Mutating an antibody Fv against a Sphingobium EthD domain protein

The starting design is an antibody Fv that sits on a mostly helical surface of its target, an EthD domain-containing protein from Sphingobium.

Target: MFKLIGLLKKRGDVDFEYFKDYYENKHAPYASEVLPVGRDYRRNYVKRLRVNGVEVDDAFEYDVVTEMWFDDEAGYEKFAAAMANDEIRRNIISDEEKFLDRSKSVIMIVEECGSK

Starting design: VH: DVQLQESGPSLVKPSQTLSLTCSVTGDSITRGVWSWIRKFPGNRLEYMGFVHDEELTNYNPSLKSRISITRDTSKNQYYLDLNSVTTEDTATYYCANRQRGYWGQGTLVTVSA VL: DIVLTQSPATLSVTPGNSVSLSCRASQSVDAFLHWYQQKSHESPRLLIKYADDLLSGIPSRFSGSGSGTDFTLSINSVETEDFGMYFCQQILKLGATFGGGTKLEIK

Structure prediction before any mutation:
């Protein structure tokens, strides 16, 4: 399993309901149409934050944890190739700017270790 | 259940504008990607384009000068306008949301003098 | 424009046998190729995205392979419900060109 993890921040000038609605109903379907997003594409909206075993009032600095699951690195390389295409990239970025603060968002490639 | 239904003229004269309507029930056209695809005689398919929002449309370059895909969210409808048609535009026209697996039944449009 | 050439135009097969359908692009499309099925009197149905990604709900007897210019749709142990037209589509360039199709019919 090869995973891409996005820690994504909403635009400061939109509320959370708009952010989630746009992501779920506009951006995610669009991204799924034009990108090889892997066998699973998940958005995990943060509900509660715990620090050192204690729930805290402070908002997590990100609003959603996005996952793209690829069977292997070859699946991720297809995604990377799509994002290297200038036209696809520009259109994706343009759509993201309608709901994301890209400057405060982080994309990670992770090594997943499971207990079994 | 989600249903898509194409409607419009079945016969259009050369040089006129072909105008079709896709009526959607059971889902909102403000969600997802909504497209037009046509099938020519001889089973050849052509992707015409899609509408996603007012600023993001994607048109087949071969049709770019003649095509417009628009929507009316209050009616939950989206539209195809194809200008300056010729007999080569005779085809069955489908509206579709491919990712969700939603397709209309198709409507045959014949371009003839 | 990217031209997709599908071969053969017609493929006759006895149910239970396996088949391979070819799609060749006039220039590289990397892995940006989709496969569709269209049965008689039905709308097209997306089967495989990006050369080899089988959509949920599509039987596992379908598989895709290839990259660049040469692509294959394989059906292992064809069933009677599989007969119909099969189309490839490139999605690298605007225009999203389709191939001419392969008709899969009972032998």
């Amino acid at each position: 399993m090869f995973k891409l993890i996005g820690l994504l921040k909403k635009r400061g000038d939109v509320d959370f309901e708009y952010f989630k609605d746009y992501y779920e109903n506009k951006h995610a379907p669009y991204a799924s149409e034009v990108l090889p997003v892997g066998r699973d594409y998940r958005r995990n909206y943060v509900k509660r934050l715990r620090v050192n075993g204690v729930e805290v009032d402070d908002a997590f600095e990100y609003d959603v944890v996005t996952e793209m699951w690829f069977d292997d690195e070859a699946g991720y390389e297809k995604f990377a190739a799509a994002m290297a295409n200038d036209e696809i990239r520009r259109n994706i970025i343009s759509d993201e700017e309608k709901f994301l603060d890209r400057s405060k968002s982080v994309i990670m490639i992770v090594e997943e270790c499971g207990s079994k | 259940d989600v249903q898509l239904q194409e409607s419009g003229p079945s016969l259009v004269k050369p040089s006129q504008t072909l105008s079709l309507t896709c009526s959607v029930t059971g889902d909102s056209i403000t969600r997802g990607v909504w497209s037009w695809i046509r099938k020519f005689p001889g089973n050849r398919l052509e992707y015409m384009g899609f509408v996603h929002d007012e600023e993001l449309t994607n048109y087949n370059p071969s049709l770019k000068s003649r095509i417009s895909i628009t929507r009316d969210t209050s009616k939950n409808q989206y539209y195809l306008d194809l200008n300056s048609v010729t007999t080569e535009d005779t085809a069955t026209y489908y509206c579709a949301n491919r990712q969700r697996g939603y397709w209309g039944q198709g409507t045959l449009v014949t371009v003839s003098a | 424009d990217i031209v997709l050439t599908q071969s053969p135009a017609t493929l006759s097969v006895t149910p239970g046998n396996s088949v391979s359908l070819s799609c060749r692009a006039s220039q590289s499309v990397d892995a940006f190729l989709h496969w569709y099925q269209q049965k008689s009197h039905e709308s097209p149905r997306l089967l495989i995205k990006y050369a080899d990604d089988l959509l949920s709900g599509i039987p596992s007897r379908f598989s895709g392979s290839g990259s660049g210019t040469d692509f294959t749709l394989s059906i292992n142990s064809v069933e009677t419900e599989d007969f119909g037209m099969y189309f490839c589509q490139q999605i690298l360039k605007l225009g999203a060109t389709f191939g001419g199709g392969t008709k899969l019919e009972i032998k």

All structures and outcomes here are computed predictions, unverified by measurement. Numbering is sequential along each chain.

The heavy-chain loops cover target N25 to E33 and reach K98, while the light-chain loops meet target V34 to P36 and K78 to E87. Each variant is compared with its parent, the best design so far.

1. Problem: After T to A at heavy-chain position 30, does the antibody bind more or less avidly? Solution: More avidly, the prediction says, and A30 is carried forward. Both side chains only graze target N25 and K26. Elsewhere, heavy-chain E54 gains a salt bridge to target K26, heavy-chain V33 meets target P29, and heavy-chain L56 shifts from target Y30 to D95. The benefit is probably indirect.

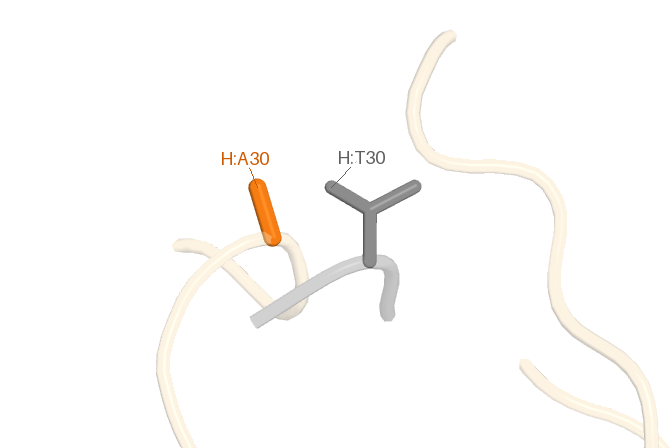
Heavy-chain T to A at position 30, with the old side chain gray, the new one orange and no target residue (blue in other close-ups) near enough to draw. These views use one predicted model apiece and draw its polar contacts as dashes; the text counts only contacts that most of the models share.

2. Problem: Before we order G to K at heavy-chain position 32, does it hurt binding? Solution: Yes, predicted binding suffers greatly. The glycine backbone hydrogen-bonds to that of target N25, whereas the variant cannot be placed reliably. Such a close approach may leave no room for lysine.

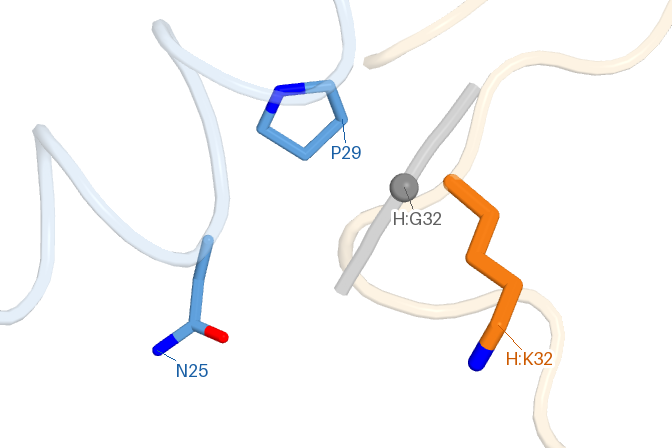
Heavy-chain G to K at position 32, with target N25 and P29.

3. Problem: With Q to R at heavy-chain position 99 and L to F at light-chain position 92, would the antibody lose grip? Solution: Yes, its modelled grip loosens sharply. Heavy-chain Q99 hydrogen-bonds to target E33 and the P29 backbone, while light-chain L92 brushes target N85 and I88. No dependable pose emerges for the variant; either larger side chain might crowd the interface.

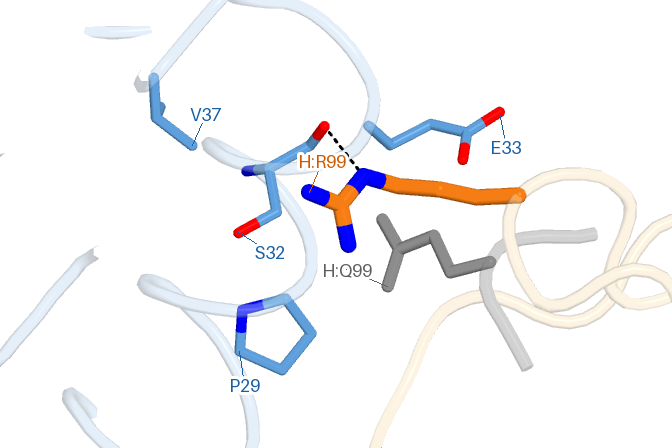
Heavy-chain Q to R at position 99, with target P29, S32, E33 and V37.

4. Problem: Would swapping the parent for a variant with light-chain L to N at position 94 and A to R at position 96 improve our hit? Solution: Yes, a predicted improvement, and both mutations stay. Light-chain N94 hydrogen-bonds to target E87, where leucine merely rests. Light-chain R96 forms a salt bridge with target E33, where alanine has no lasting contact. Polar partners plausibly suit these carboxylates, though the credit cannot be divided.

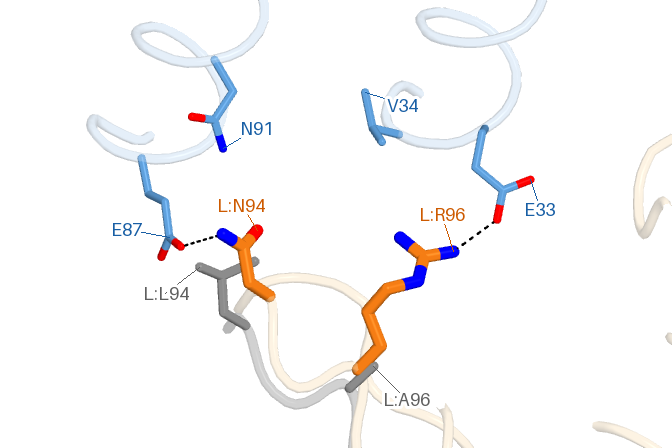
Light-chain L to N at position 94 and A to R at position 96, with target E33, V34, E87 and N91.

5. Problem: Would we regret ordering H to D at heavy-chain position 52 with L to Y at light-chain position 92? Solution: Probably, since computed binding gets far worse. In the parent, heavy-chain H52 lies against target K26 and Y30 and hydrogen-bonds to D95, and light-chain L92 touches target N85. The variant has no trustworthy pose, so repulsion between the new aspartate and target D95 is only a possibility.

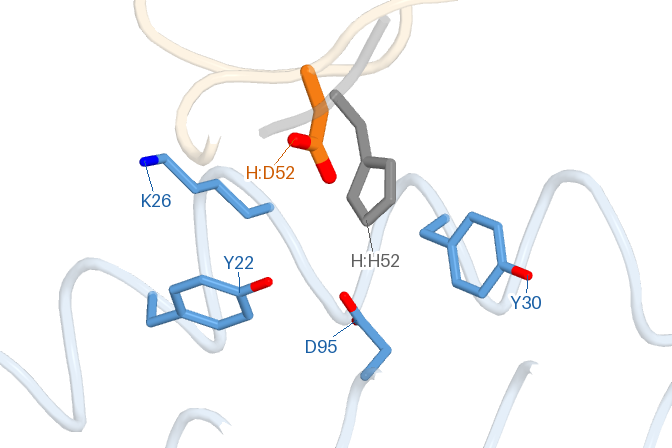
Heavy-chain H to D at position 52, laid onto the parent's pose, with target Y22, K26, Y30 and D95.

6. Problem: In which direction does D to N at light-chain position 30 push binding? Solution: Nowhere much; predicted binding stays put, and the parent is kept. Aspartate has no stable target contact and asparagine only skims target A81, so this charge seems to matter little.

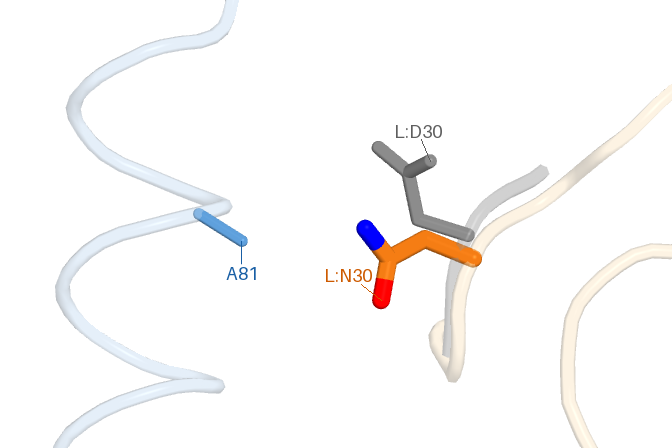
Light-chain D to N at position 30, with target A81.

7. Problem: After H to Q at heavy-chain position 52 and Y to I at light-chain position 50, is binding more or less avid? Solution: Far less, by prediction. The histidine ring beside target Y30 goes, as does a tyrosine that lies on target L35 and P36 and hydrogen-bonds to the L35 backbone. The variant's placement is uncertain, but losing either ring could cost packing.

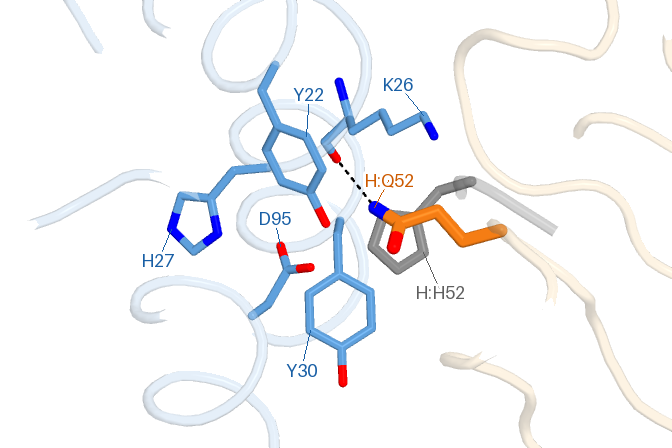
Heavy-chain H to Q at position 52, with target Y22, K26, H27, Y30 and D95.

8. Problem: Before heavy-chain R to Q at position 31 and L to R at position 56 go on the order sheet, do they hurt binding? Solution: Yes, it is expected to suffer badly. The parent's R31 rests on target N25, and its L56 on target D95 and K98. With no credible pose for the variant, contacts cannot explain the loss.

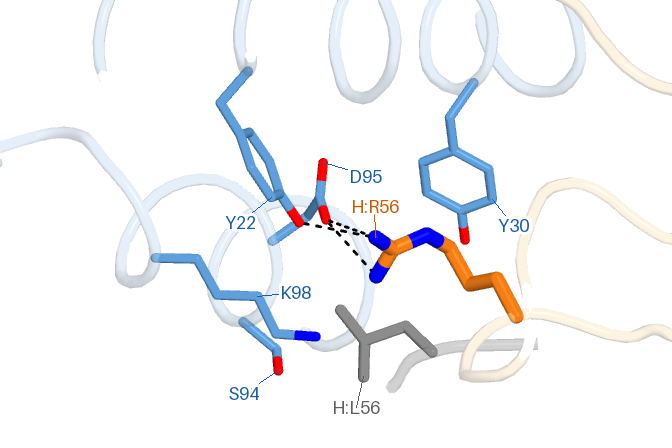
Heavy-chain L to R at position 56, with target Y22, Y30, S94, D95 and K98.

9. Problem: Would a variant with R to F at heavy-chain position 31 and R to S at light-chain position 96 lose grip? Solution: Yes, its predicted grip is far looser. Phenylalanine still touches target N25, but the neighbouring backbone hydrogen bond from heavy-chain G32 disappears. Serine gives up the salt bridge to target E33. Either loss could matter.

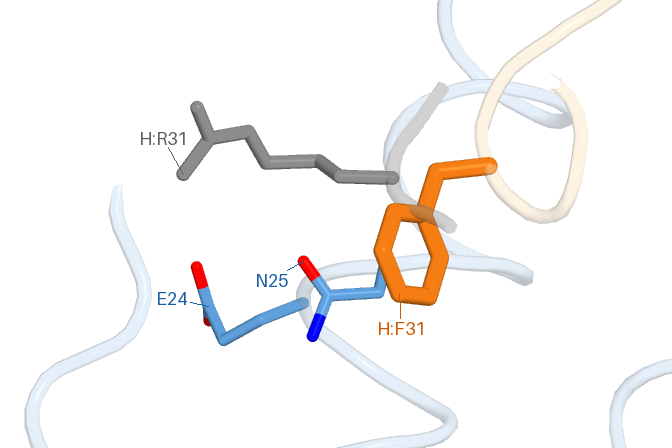
Heavy-chain R to F at position 31, with target E24 and N25.

10. Problem: Would light-chain F to M at position 32 with Y to W at position 50 improve on the parent? Solution: Yes, modelled binding improves, and both are carried forward. Methionine keeps target A82 but releases A81 and I88. Tryptophan loses the hydrogen bond to target L35, yet extends its packing from L35 and P36 to E33 and V34. A flexible neighbour may help the broader ring settle.

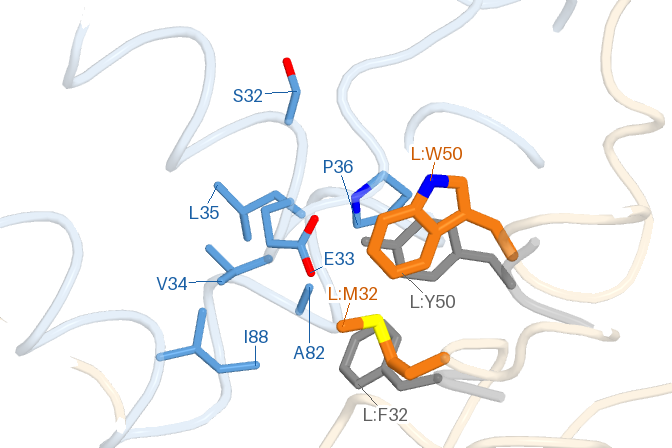
Light-chain Y to W at position 50 and F to M at position 32, with target S32 to P36, A82 and I88.

11. Problem: Is heavy-chain D to N at position 53 with N to R at position 58 an order we would regret? Solution: Probably, as predicted binding falls steeply. The new asparagine hydrogen-bonds to target Y22 and D95, and the arginine, at a previously idle position, to target N91. However, heavy-chain positions 53 and 54 both lose salt bridges to target K26, which may outweigh those gains.

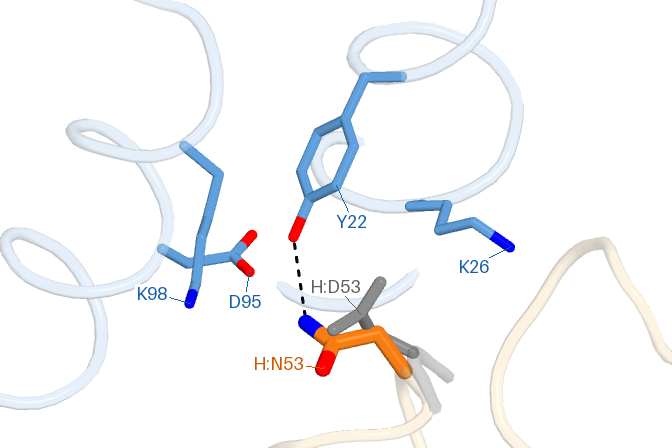
Heavy-chain D to N at position 53, with target Y22, K26, D95 and K98.

12. Problem: Which way does W to L at light-chain position 50 push binding? Solution: Far downward, in the prediction. Tryptophan covers target E33 to P36 and makes a backbone hydrogen bond with target K78; leucine holds no steady contact. Hydrophobicity alone seems insufficient without a broad ring.

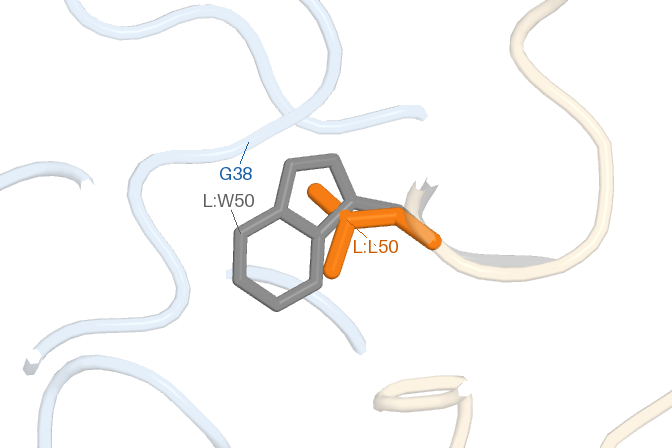
Light-chain W to L at position 50, with the parent laid onto the new pose and target G38 drawn.

13. Problem: After M to F at light-chain position 32, does the antibody bind more or less avidly? Solution: Less avidly, as computed. Phenylalanine keeps target A82 and regains I88, but light-chain W50 loses target E33 and light-chain L92 loses target N85. This reversal isolates a benefit of methionine alongside tryptophan, perhaps because the rigid phenyl ring displaces its neighbours.

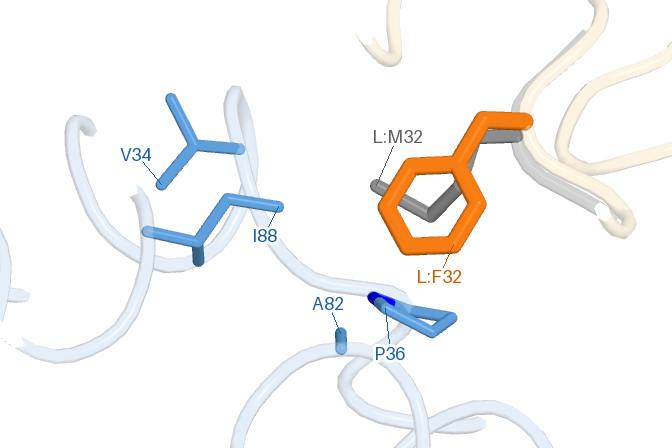
Light-chain M to F at position 32, with target V34, P36, A82 and I88.

14. Problem: Before we order H to N at heavy-chain position 52 with D to Q at light-chain position 52, does the pair hurt binding? Solution: Yes, modelled binding suffers severely. Asparagine hydrogen-bonds to the target K26 backbone but lacks histidine's contacts with target Y30 and D95. Glutamine forfeits the salt bridge to target K78. Heavy-chain E54 also loses its bridge to target K26, so both chains may share the damage.

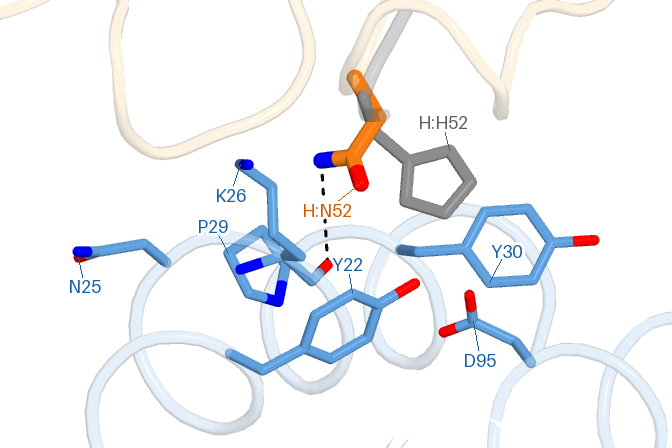
Heavy-chain H to N at position 52, with target residues including K26, Y30 and D95.

15. Problem: With L to R at heavy-chain position 56 and M to Y at light-chain position 32, would the grip loosen? Solution: Yes, it is predicted to loosen greatly. Arginine gains a salt bridge to target D95 but brings positive charge near target K98, leucine's packing partner, and heavy-chain D53 loses its bridge to target K26. Tyrosine, like phenylalanine, reaches target I88 while light-chain W50 loses target E33. Either mutation could be responsible.

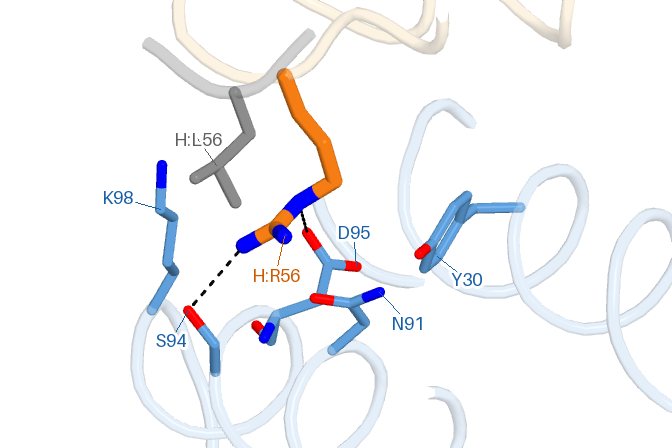
Heavy-chain L to R at position 56, with target Y30, N91, S94, D95 and K98.

The best design is variant 10, predicted to bind far better than the start. It carries heavy-chain A30 and light-chain M32, W50, N94 and R96.

Final design: VH: DVQLQESGPSLVKPSQTLSLTCSVTGDSIARGVWSWIRKFPGNRLEYMGFVHDEELTNYNPSLKSRISITRDTSKNQYYLDLNSVTTEDTATYYCANRQRGYWGQGTLVTVSA VL: DIVLTQSPATLSVTPGNSVSLSCRASQSVDAMLHWYQQKSHESPRLLIKWADDLLSGIPSRFSGSGSGTDFTLSINSVETEDFGMYFCQQILKNGRTFGGGTKLEIK

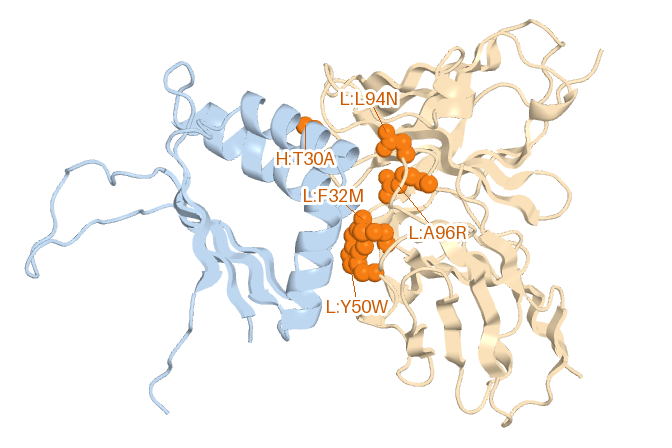
The final complex, with the target pale blue, the binder pale orange and side chains that differ from the start as orange spheres.

What does this target want? On the heavy chain, the predictions favor small residues at positions 30 and 32, histidine at 52 against target Y30 and D95, and acids at 53 to 55 facing target K26 and K98. Target E33 is met by heavy-chain R98 and Q99 together with light-chain R96.

On the light chain, they favor a broad aromatic at position 50, flexible methionine at 32, an acid at 52 for target K78 and a hydrogen-bond donor at 94 for target E87.

They disfavor lysine at heavy-chain 32, leucine at light-chain 50 and a ring at light-chain 32 alongside the tryptophan. Trading salt bridges for hydrogen bonds, or placing arginine near target K98, also looks costly, though that evidence comes only from paired mutations.